# Designing a minibinder against a VbhA domain

The target, an antitoxin VbhA domain-containing protein from Cyanobacteriota: MNRIRDVVQKALATGYLTVEAENQLRQLLTTRYDLEDFNAFMALQEAAMTGKVKQESRERCGIK

The starting binder, 84 residues long: PTIKEQFEELKRFMEAGGAHMAIYTDINNIRVDAKNVGDKKLVRQLSVALDKLKPVVSQNLSEEEIEEKMSEILDIIEQAIEDQ

The two are predicted to dock like this:
């Protein structure tokens, strides 16, 4: 069972957020979350903006 | 999808009452795309929207304050669509 923190930890460790992981995260965001999950979410957003995490959905081949 | 198409879908999602954390993600994803194409004005506009949304997603606001912030954010999104 994945929590927001689990999805984020894997993405930060690998530097890559798959489409599958993004879909899982999006479903989790509609549920109740605690402070640890919120902090993890914000860290992922910053990492995506700074390029520390690449998003499969945003790579050239995936933008159509 | 194009940046304009992403904005149009975002607006529909916001109007349908989409989860605030999901809206944050969608805005930040468009900001990443804007950065990648070198659109500095758009990056700044979306950064303002995310700053306004941050207290909403941190659950530190009353319902009235949330409504006010979401209206302000929607105004930013509508202006960004018009500029595309």
């Amino acid at each position: 069972m994945n929590r927001i923190r689990d999805v984020v930890q894997k993405a930060l460790a690998t530097g890559y957020l798959t489409v599958e992981a993004e879909n899982q995260l999006r479903q989790l965001l509609t549920t109740r979350y605690d402070l640890e999950d919120f902090n993890a979410f914000m860290a992922l957003q910053e990492a995506a903006m700074t390029g520390k995490v690449k998003q499969e959905s945003r790579e050239r081949c995936g933008i159509k | 999808p194009t940046i304009k198409e992403q904005f149009e879908e975002l607006k529909r999602f916001m109007e349908a009452g989409g989860a605030h954390m999901a809206i944050y993600t969608d805005i930040n994803n468009i900001r990443v795309d804007a950065k990648n194409v070198g659109d500095k004005k758009l990056v700044r506009q979306l950064s303002v929207a995310l700053d306004k949304l941050k207290p909403v997603v941190s659950q530190n606001l009353s319902e009235e304050e949330i409504e006010e912030k979401m209206s302000e954010i929607l105004d930013i999104i509508e202006q960004a669509i018009e500029d595309q």

The site is mostly helical. Target Leu29, Tyr33, Phe38, Phe41, Met42, Ala48 and Met49 offer nonpolar surface, while Glu22, Arg26, Gln45, Gln55 and Arg58 offer polar partners. The binder lays its second helix across this face, with support from its first and third.

All structures and binding effects here come from computation, with no experiment behind them. Each mutant is compared with the reference, the best design so far, which is initially the starting binder.

## The edges of the interface

The first mutant combines p.Ala22Glu and p.Gln59Glu, and the predicted effect is strongly negative. Binder Ala22 only grazes target Arg26 and Leu29, whereas Glu22 forms a salt bridge with that arginine. Binder Gln59 hydrogen-bonds to and rests against target Tyr33, but Glu59 finds no lasting partner. The backbone hydrogen bond from binder Val57 to that tyrosine also disappears, while binder Val43 gains contact with target Met49. Loosening around the tyrosine may be the cost, though the pair does not separate its edits.

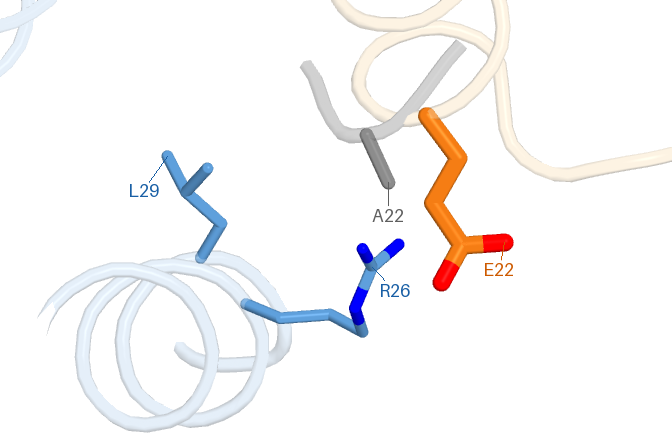
The p.Ala22Glu edit beside target Arg26 and Leu29, with the old side chain gray, the new one orange and target residues blue. Throughout, dashed lines are the polar contacts of just the one model drawn; the description keeps to bonds found in a majority of the models.

Pairing p.Gln6Phe with p.Lys35Leu has a large negative predicted effect. In the reference, binder Gln6 hydrogen-bonds to target Arg58, and binder Lys35 lies against target Met49 and bonds to its backbone. Neither new side chain can form those bonds, but the mutant cannot be placed reliably on the target, so the cause stays open.

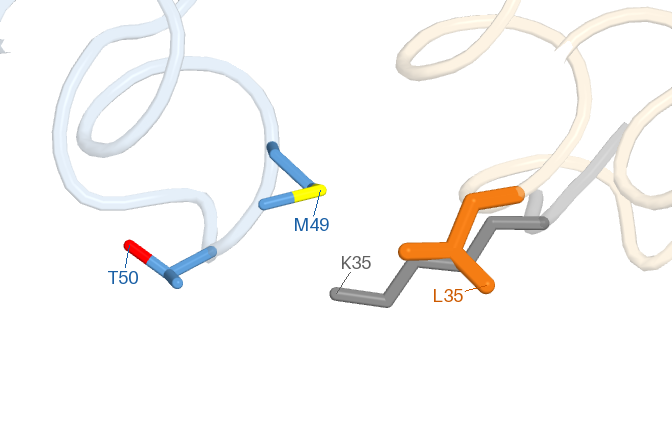
The p.Lys35Leu edit with target Met49 and Thr50.

## The middle of the second helix

For p.Thr25Tyr with p.Gln59Glu, the predicted effect is positive. Binder Thr25 scarcely reaches target Leu29, Phe41 and Gln45. Tyr25 packs against these and target Glu22, Leu25 and Arg26, and hydrogen-bonds to target Glu22 and Gln55. Binder Glu59 again loses hold of target Tyr33, although the backbone bond from binder Val57 survives. The likely gain is a ring filling underused space while its hydroxyl reaches polar partners. Both edits enter the reference.

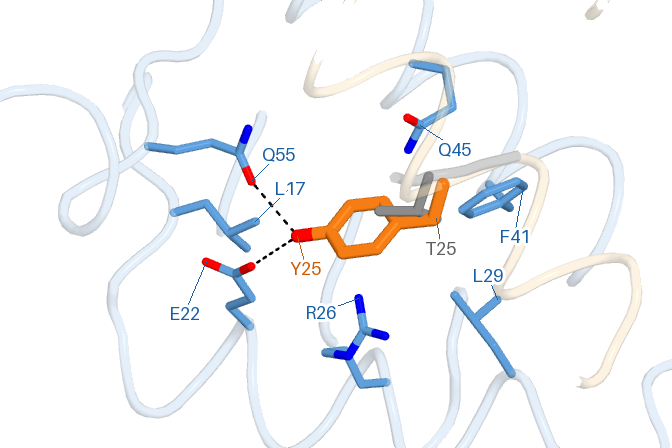
The p.Thr25Tyr edit among target Leu17, Glu22, Arg26, Leu29, Phe41, Gln45 and Gln55.

The predicted effect of p.Tyr25Asn with p.Arg31Val is negative. Binder Asn25 touches target Leu29 and Phe41 and bonds to Gln45, but gives up the tyrosine's bonds to target Glu22 and Gln55 and much of its packing. Binder Val31 meets target Met49 as the arginine does, while binder Val32 loses that contact. New contacts from binder Asn29, Asp33 and Lys54 do not compensate. Losing the ring is a plausible cause, though it is not tested alone.

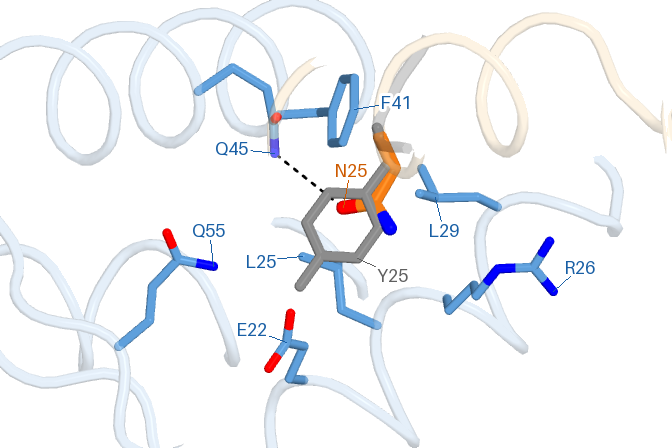
The p.Tyr25Asn edit among target Glu22, Leu25, Arg26, Leu29, Phe41, Gln45 and Gln55.

## Along the second helix and its leading loop

Alone, p.Ala22Ile is predicted to be neutral. Binder Ala22 just brushes target Leu29, and Ile22 packs against target Arg26, Leu29 and Thr30. Added contact does not automatically improve a design, and the alanine stays.

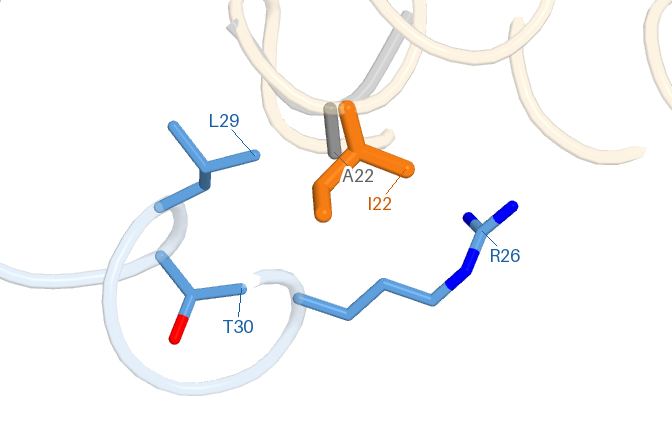
The p.Ala22Ile edit beside target Arg26, Leu29 and Thr30.

Next, p.Val32Ile makes no appreciable predicted difference. Either binder side chain rests on target Ala48 and Met49, so valine seems large enough for this patch and is retained.

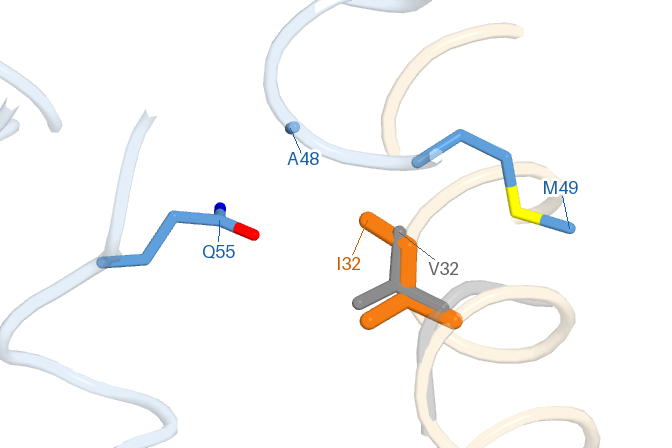
The p.Val32Ile edit with target Ala48, Met49 and Gln55.

With p.Asn28Asp and p.Asp33Pro together, the predicted effect is sharply negative. In the reference, binder Asn28 hydrogen-bonds to both the side chain and backbone of target Gln45, and binder Asp33 pairs with target Arg58. The mutant has no trustworthy bound structure. Aspartate lacks asparagine's hydrogen-bond donor, and proline removes a charge and can disrupt a helix, so either edit could be responsible.

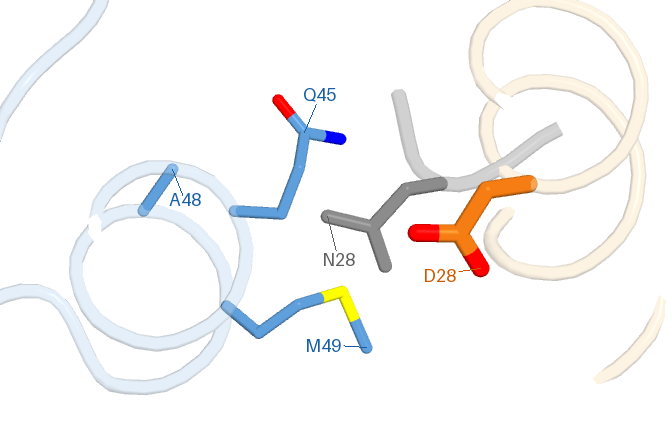
The p.Asn28Asp edit with target Gln45, Ala48 and Met49.

Now p.Ala22Glu appears alone, and its predicted effect is positive. A glancing contact with target Leu29 gives way to a salt bridge with target Arg26, which plausibly supplies the gain. This mutant becomes the reference. It contains both edits of the first mutant, now alongside binder Tyr25, showing how much an outcome can depend on the surrounding sequence.

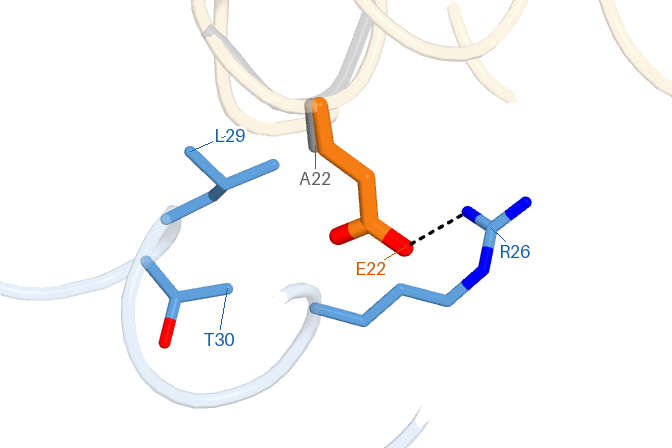
The p.Ala22Glu edit beside target Arg26, Leu29 and Thr30.

Combining p.Ala19Asp and p.Asp26Ile gives a strongly negative predicted effect. Binder Ala19, in the loop, sits against target Thr30, whereas Asp19 only skims target Leu29. Binder Asp26 forms a salt bridge with target Arg26, whereas Ile26 has no steady partner. Binder Tyr25 also loses target Leu29, and binder Val57 loses its backbone bond to target Tyr33. These more distant losses suggest that the binder sits differently.

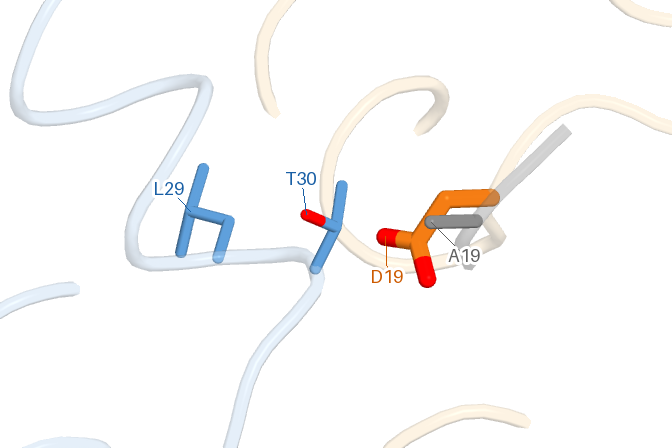
The p.Ala19Asp edit beside target Leu29 and Thr30.

## Around target Glu22 and Arg26

The mutant carrying p.Tyr25His and p.Ile66Thr is neutral in the prediction and is not adopted. Binder His25 packs against target Glu22, Phe41 and Gln45 and bonds to the glutamate and glutamine, covering less than tyrosine does. Binder position 66 makes no lasting target contact either way. Elsewhere, binder Asn29 gains a bond to target Glu22, binder Arg31 a salt bridge to target Glu46, and binder Val43 contact with target Met49. These may offset the smaller ring.

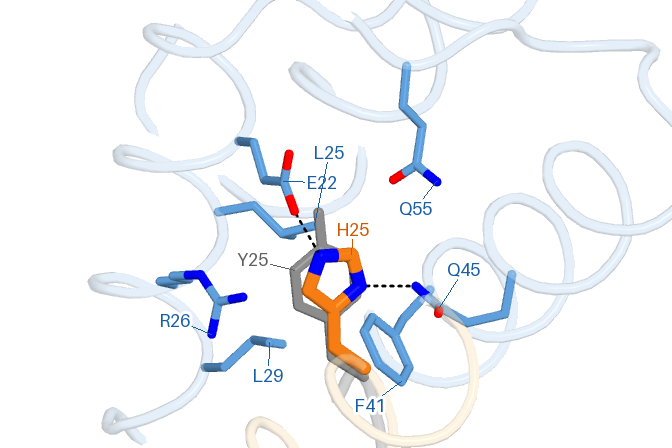
The p.Tyr25His edit among target Glu22, Leu25, Arg26, Leu29, Phe41, Gln45 and Gln55.

For p.Glu22Leu, the predicted effect is negligible. The binder trades its salt bridge to target Arg26 for packing against target Arg26, Leu29 and Thr30. Glutamate stays, but its charge appears replaceable. The contacts do not explain why leucine matches glutamate while isoleucine only matches alanine.

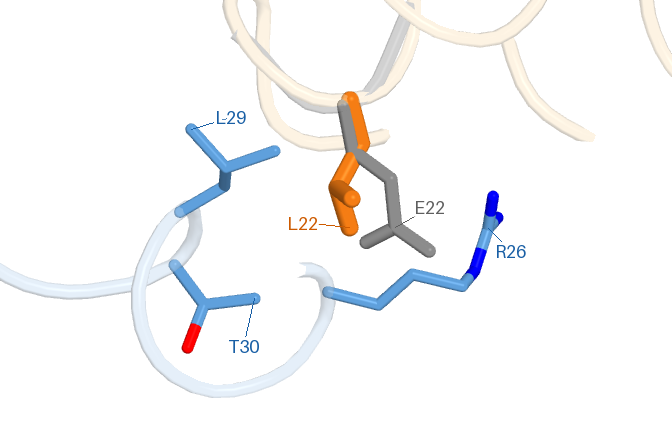
The p.Glu22Leu edit beside target Arg26, Leu29 and Thr30.

The single edit p.Asp26Pro has a large negative predicted effect. It removes the binder aspartate that pairs with target Arg26, and no dependable bound arrangement emerges. Both mutants lacking this aspartate fare badly, suggesting that its charge matters, although proline may also distort the helix.

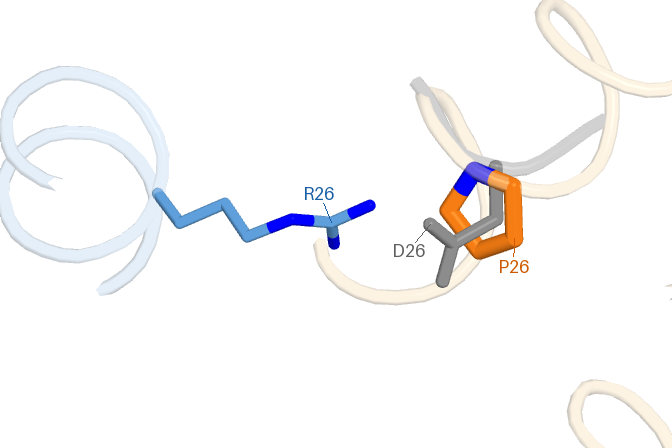
The p.Asp26Pro edit beside target Arg26, with the mutant laid onto the earlier design's pose.

## The methionine patches and the arginines

Together, p.Tyr24Phe and p.Val43Leu leave predicted binding about level, and neither is kept. Binder Phe24 covers target Phe41, Met42 and Gln45 just as tyrosine does, so the hydroxyl seems dispensable. Binder position 43 remains at the fringe of target Met49, and binder Tyr25 loses contact with target Gln45.

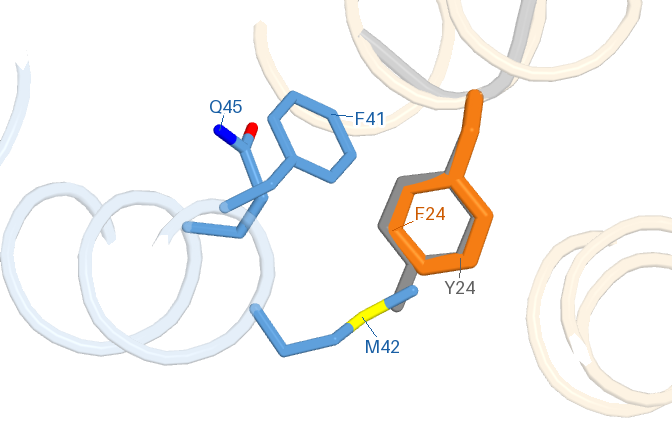
The p.Tyr24Phe edit against target Phe41, Met42 and Gln45.

The predicted effect of p.Gln6Glu with p.Lys35Val is neutral, leaving the reference as it is. At binder position 6, the hydrogen bond to target Arg58 becomes a salt bridge. Binder Val35 still packs against target Met49 but loses lysine's bond to its backbone. The edits may cancel, or each may matter little. That backbone bond is apparently optional here, which casts suspicion on binder Phe6 in the earlier pairing without proving it responsible.

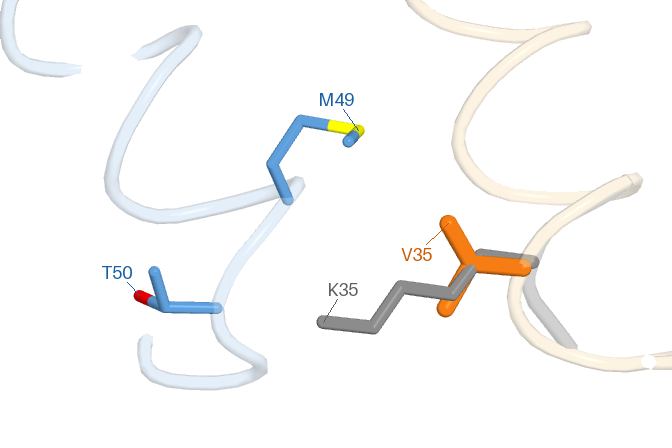
The p.Lys35Val edit with target Met49 and Thr50.

Reversing a charge with p.Glu22Arg has a negative predicted effect. Binder Arg22 still touches target Arg26, but like charges now replace the salt bridge. Binder Tyr25 loses its bond to target Gln55, while binder Asp33 gains packing against target Arg58. Since neutral leucine is tolerated here, repulsion is a likelier explanation than the missing bridge alone.

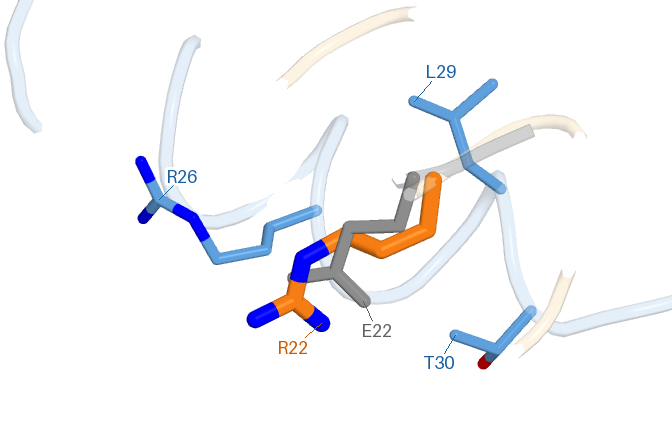
The p.Glu22Arg edit beside target Arg26, Leu29 and Thr30.

For p.Asn29Ser with p.Val57Leu, the predicted effect is positive, and both edits join the reference. Binder Ser29 preserves asparagine's bond to target Gln55 and its packing against target Arg58. Binder Leu57 preserves valine's backbone bond to target Tyr33 and its packing against target Phe38. Nearby, binder Tyr25 exchanges contact with target Gln45 for Leu17, and binder Lys54 gains target Phe38. A subtle improvement in fit is possible, but the contacts do not clearly explain the gain or assign it to either edit.

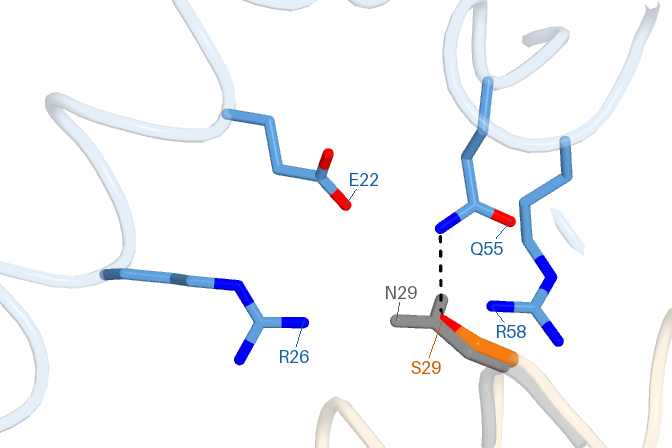
The p.Asn29Ser edit among target Glu22, Arg26, Gln55 and Arg58.

## What this target wants from a binder

The best design overall carries p.Ala22Glu, p.Thr25Tyr, p.Asn29Ser, p.Val57Leu and p.Gln59Glu. It is predicted to be far better than the starting binder, and its interface is modelled with confidence.

Its sequence: PTIKEQFEELKRFMEAGGAHMEIYYDINSIRVDAKNVGDKKLVRQLSVALDKLKPVLSENLSEEEIEEKMSEILDIIEQAIEDQ

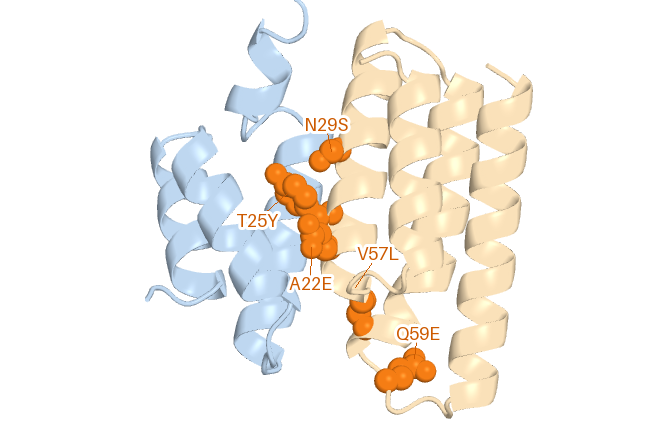
The final complex, with the target pale blue, the binder pale orange and side chains that differ from the start as orange spheres.

The predictions favor a second helix with a ring at binder position 25 that both packs and hydrogen-bonds: tyrosine, or possibly histidine. Binder Met21 and an aromatic residue at 24 cover the surface around target Phe41, while valine or isoleucine at 32 covers target Ala48 and Met49. From the third helix, binder Leu57 meets target Phe38 and bonds through its backbone to target Tyr33.

Around this core, the favored design places binder Asp26 and Glu22 against target Arg26, with leucine an alternative at 22. Binder Asn28 engages target Gln45, binder Ser29 engages target Gln55, and binder Asp33 and Gln6 engage target Arg58, though their individual contributions are not isolated.

The predictions disfavor a positive charge at binder position 22 and proline in the second helix. On the weaker evidence of paired edits, they also argue against asparagine at 25, phenylalanine at 6, aspartate at 19 or 28, and isoleucine at 26.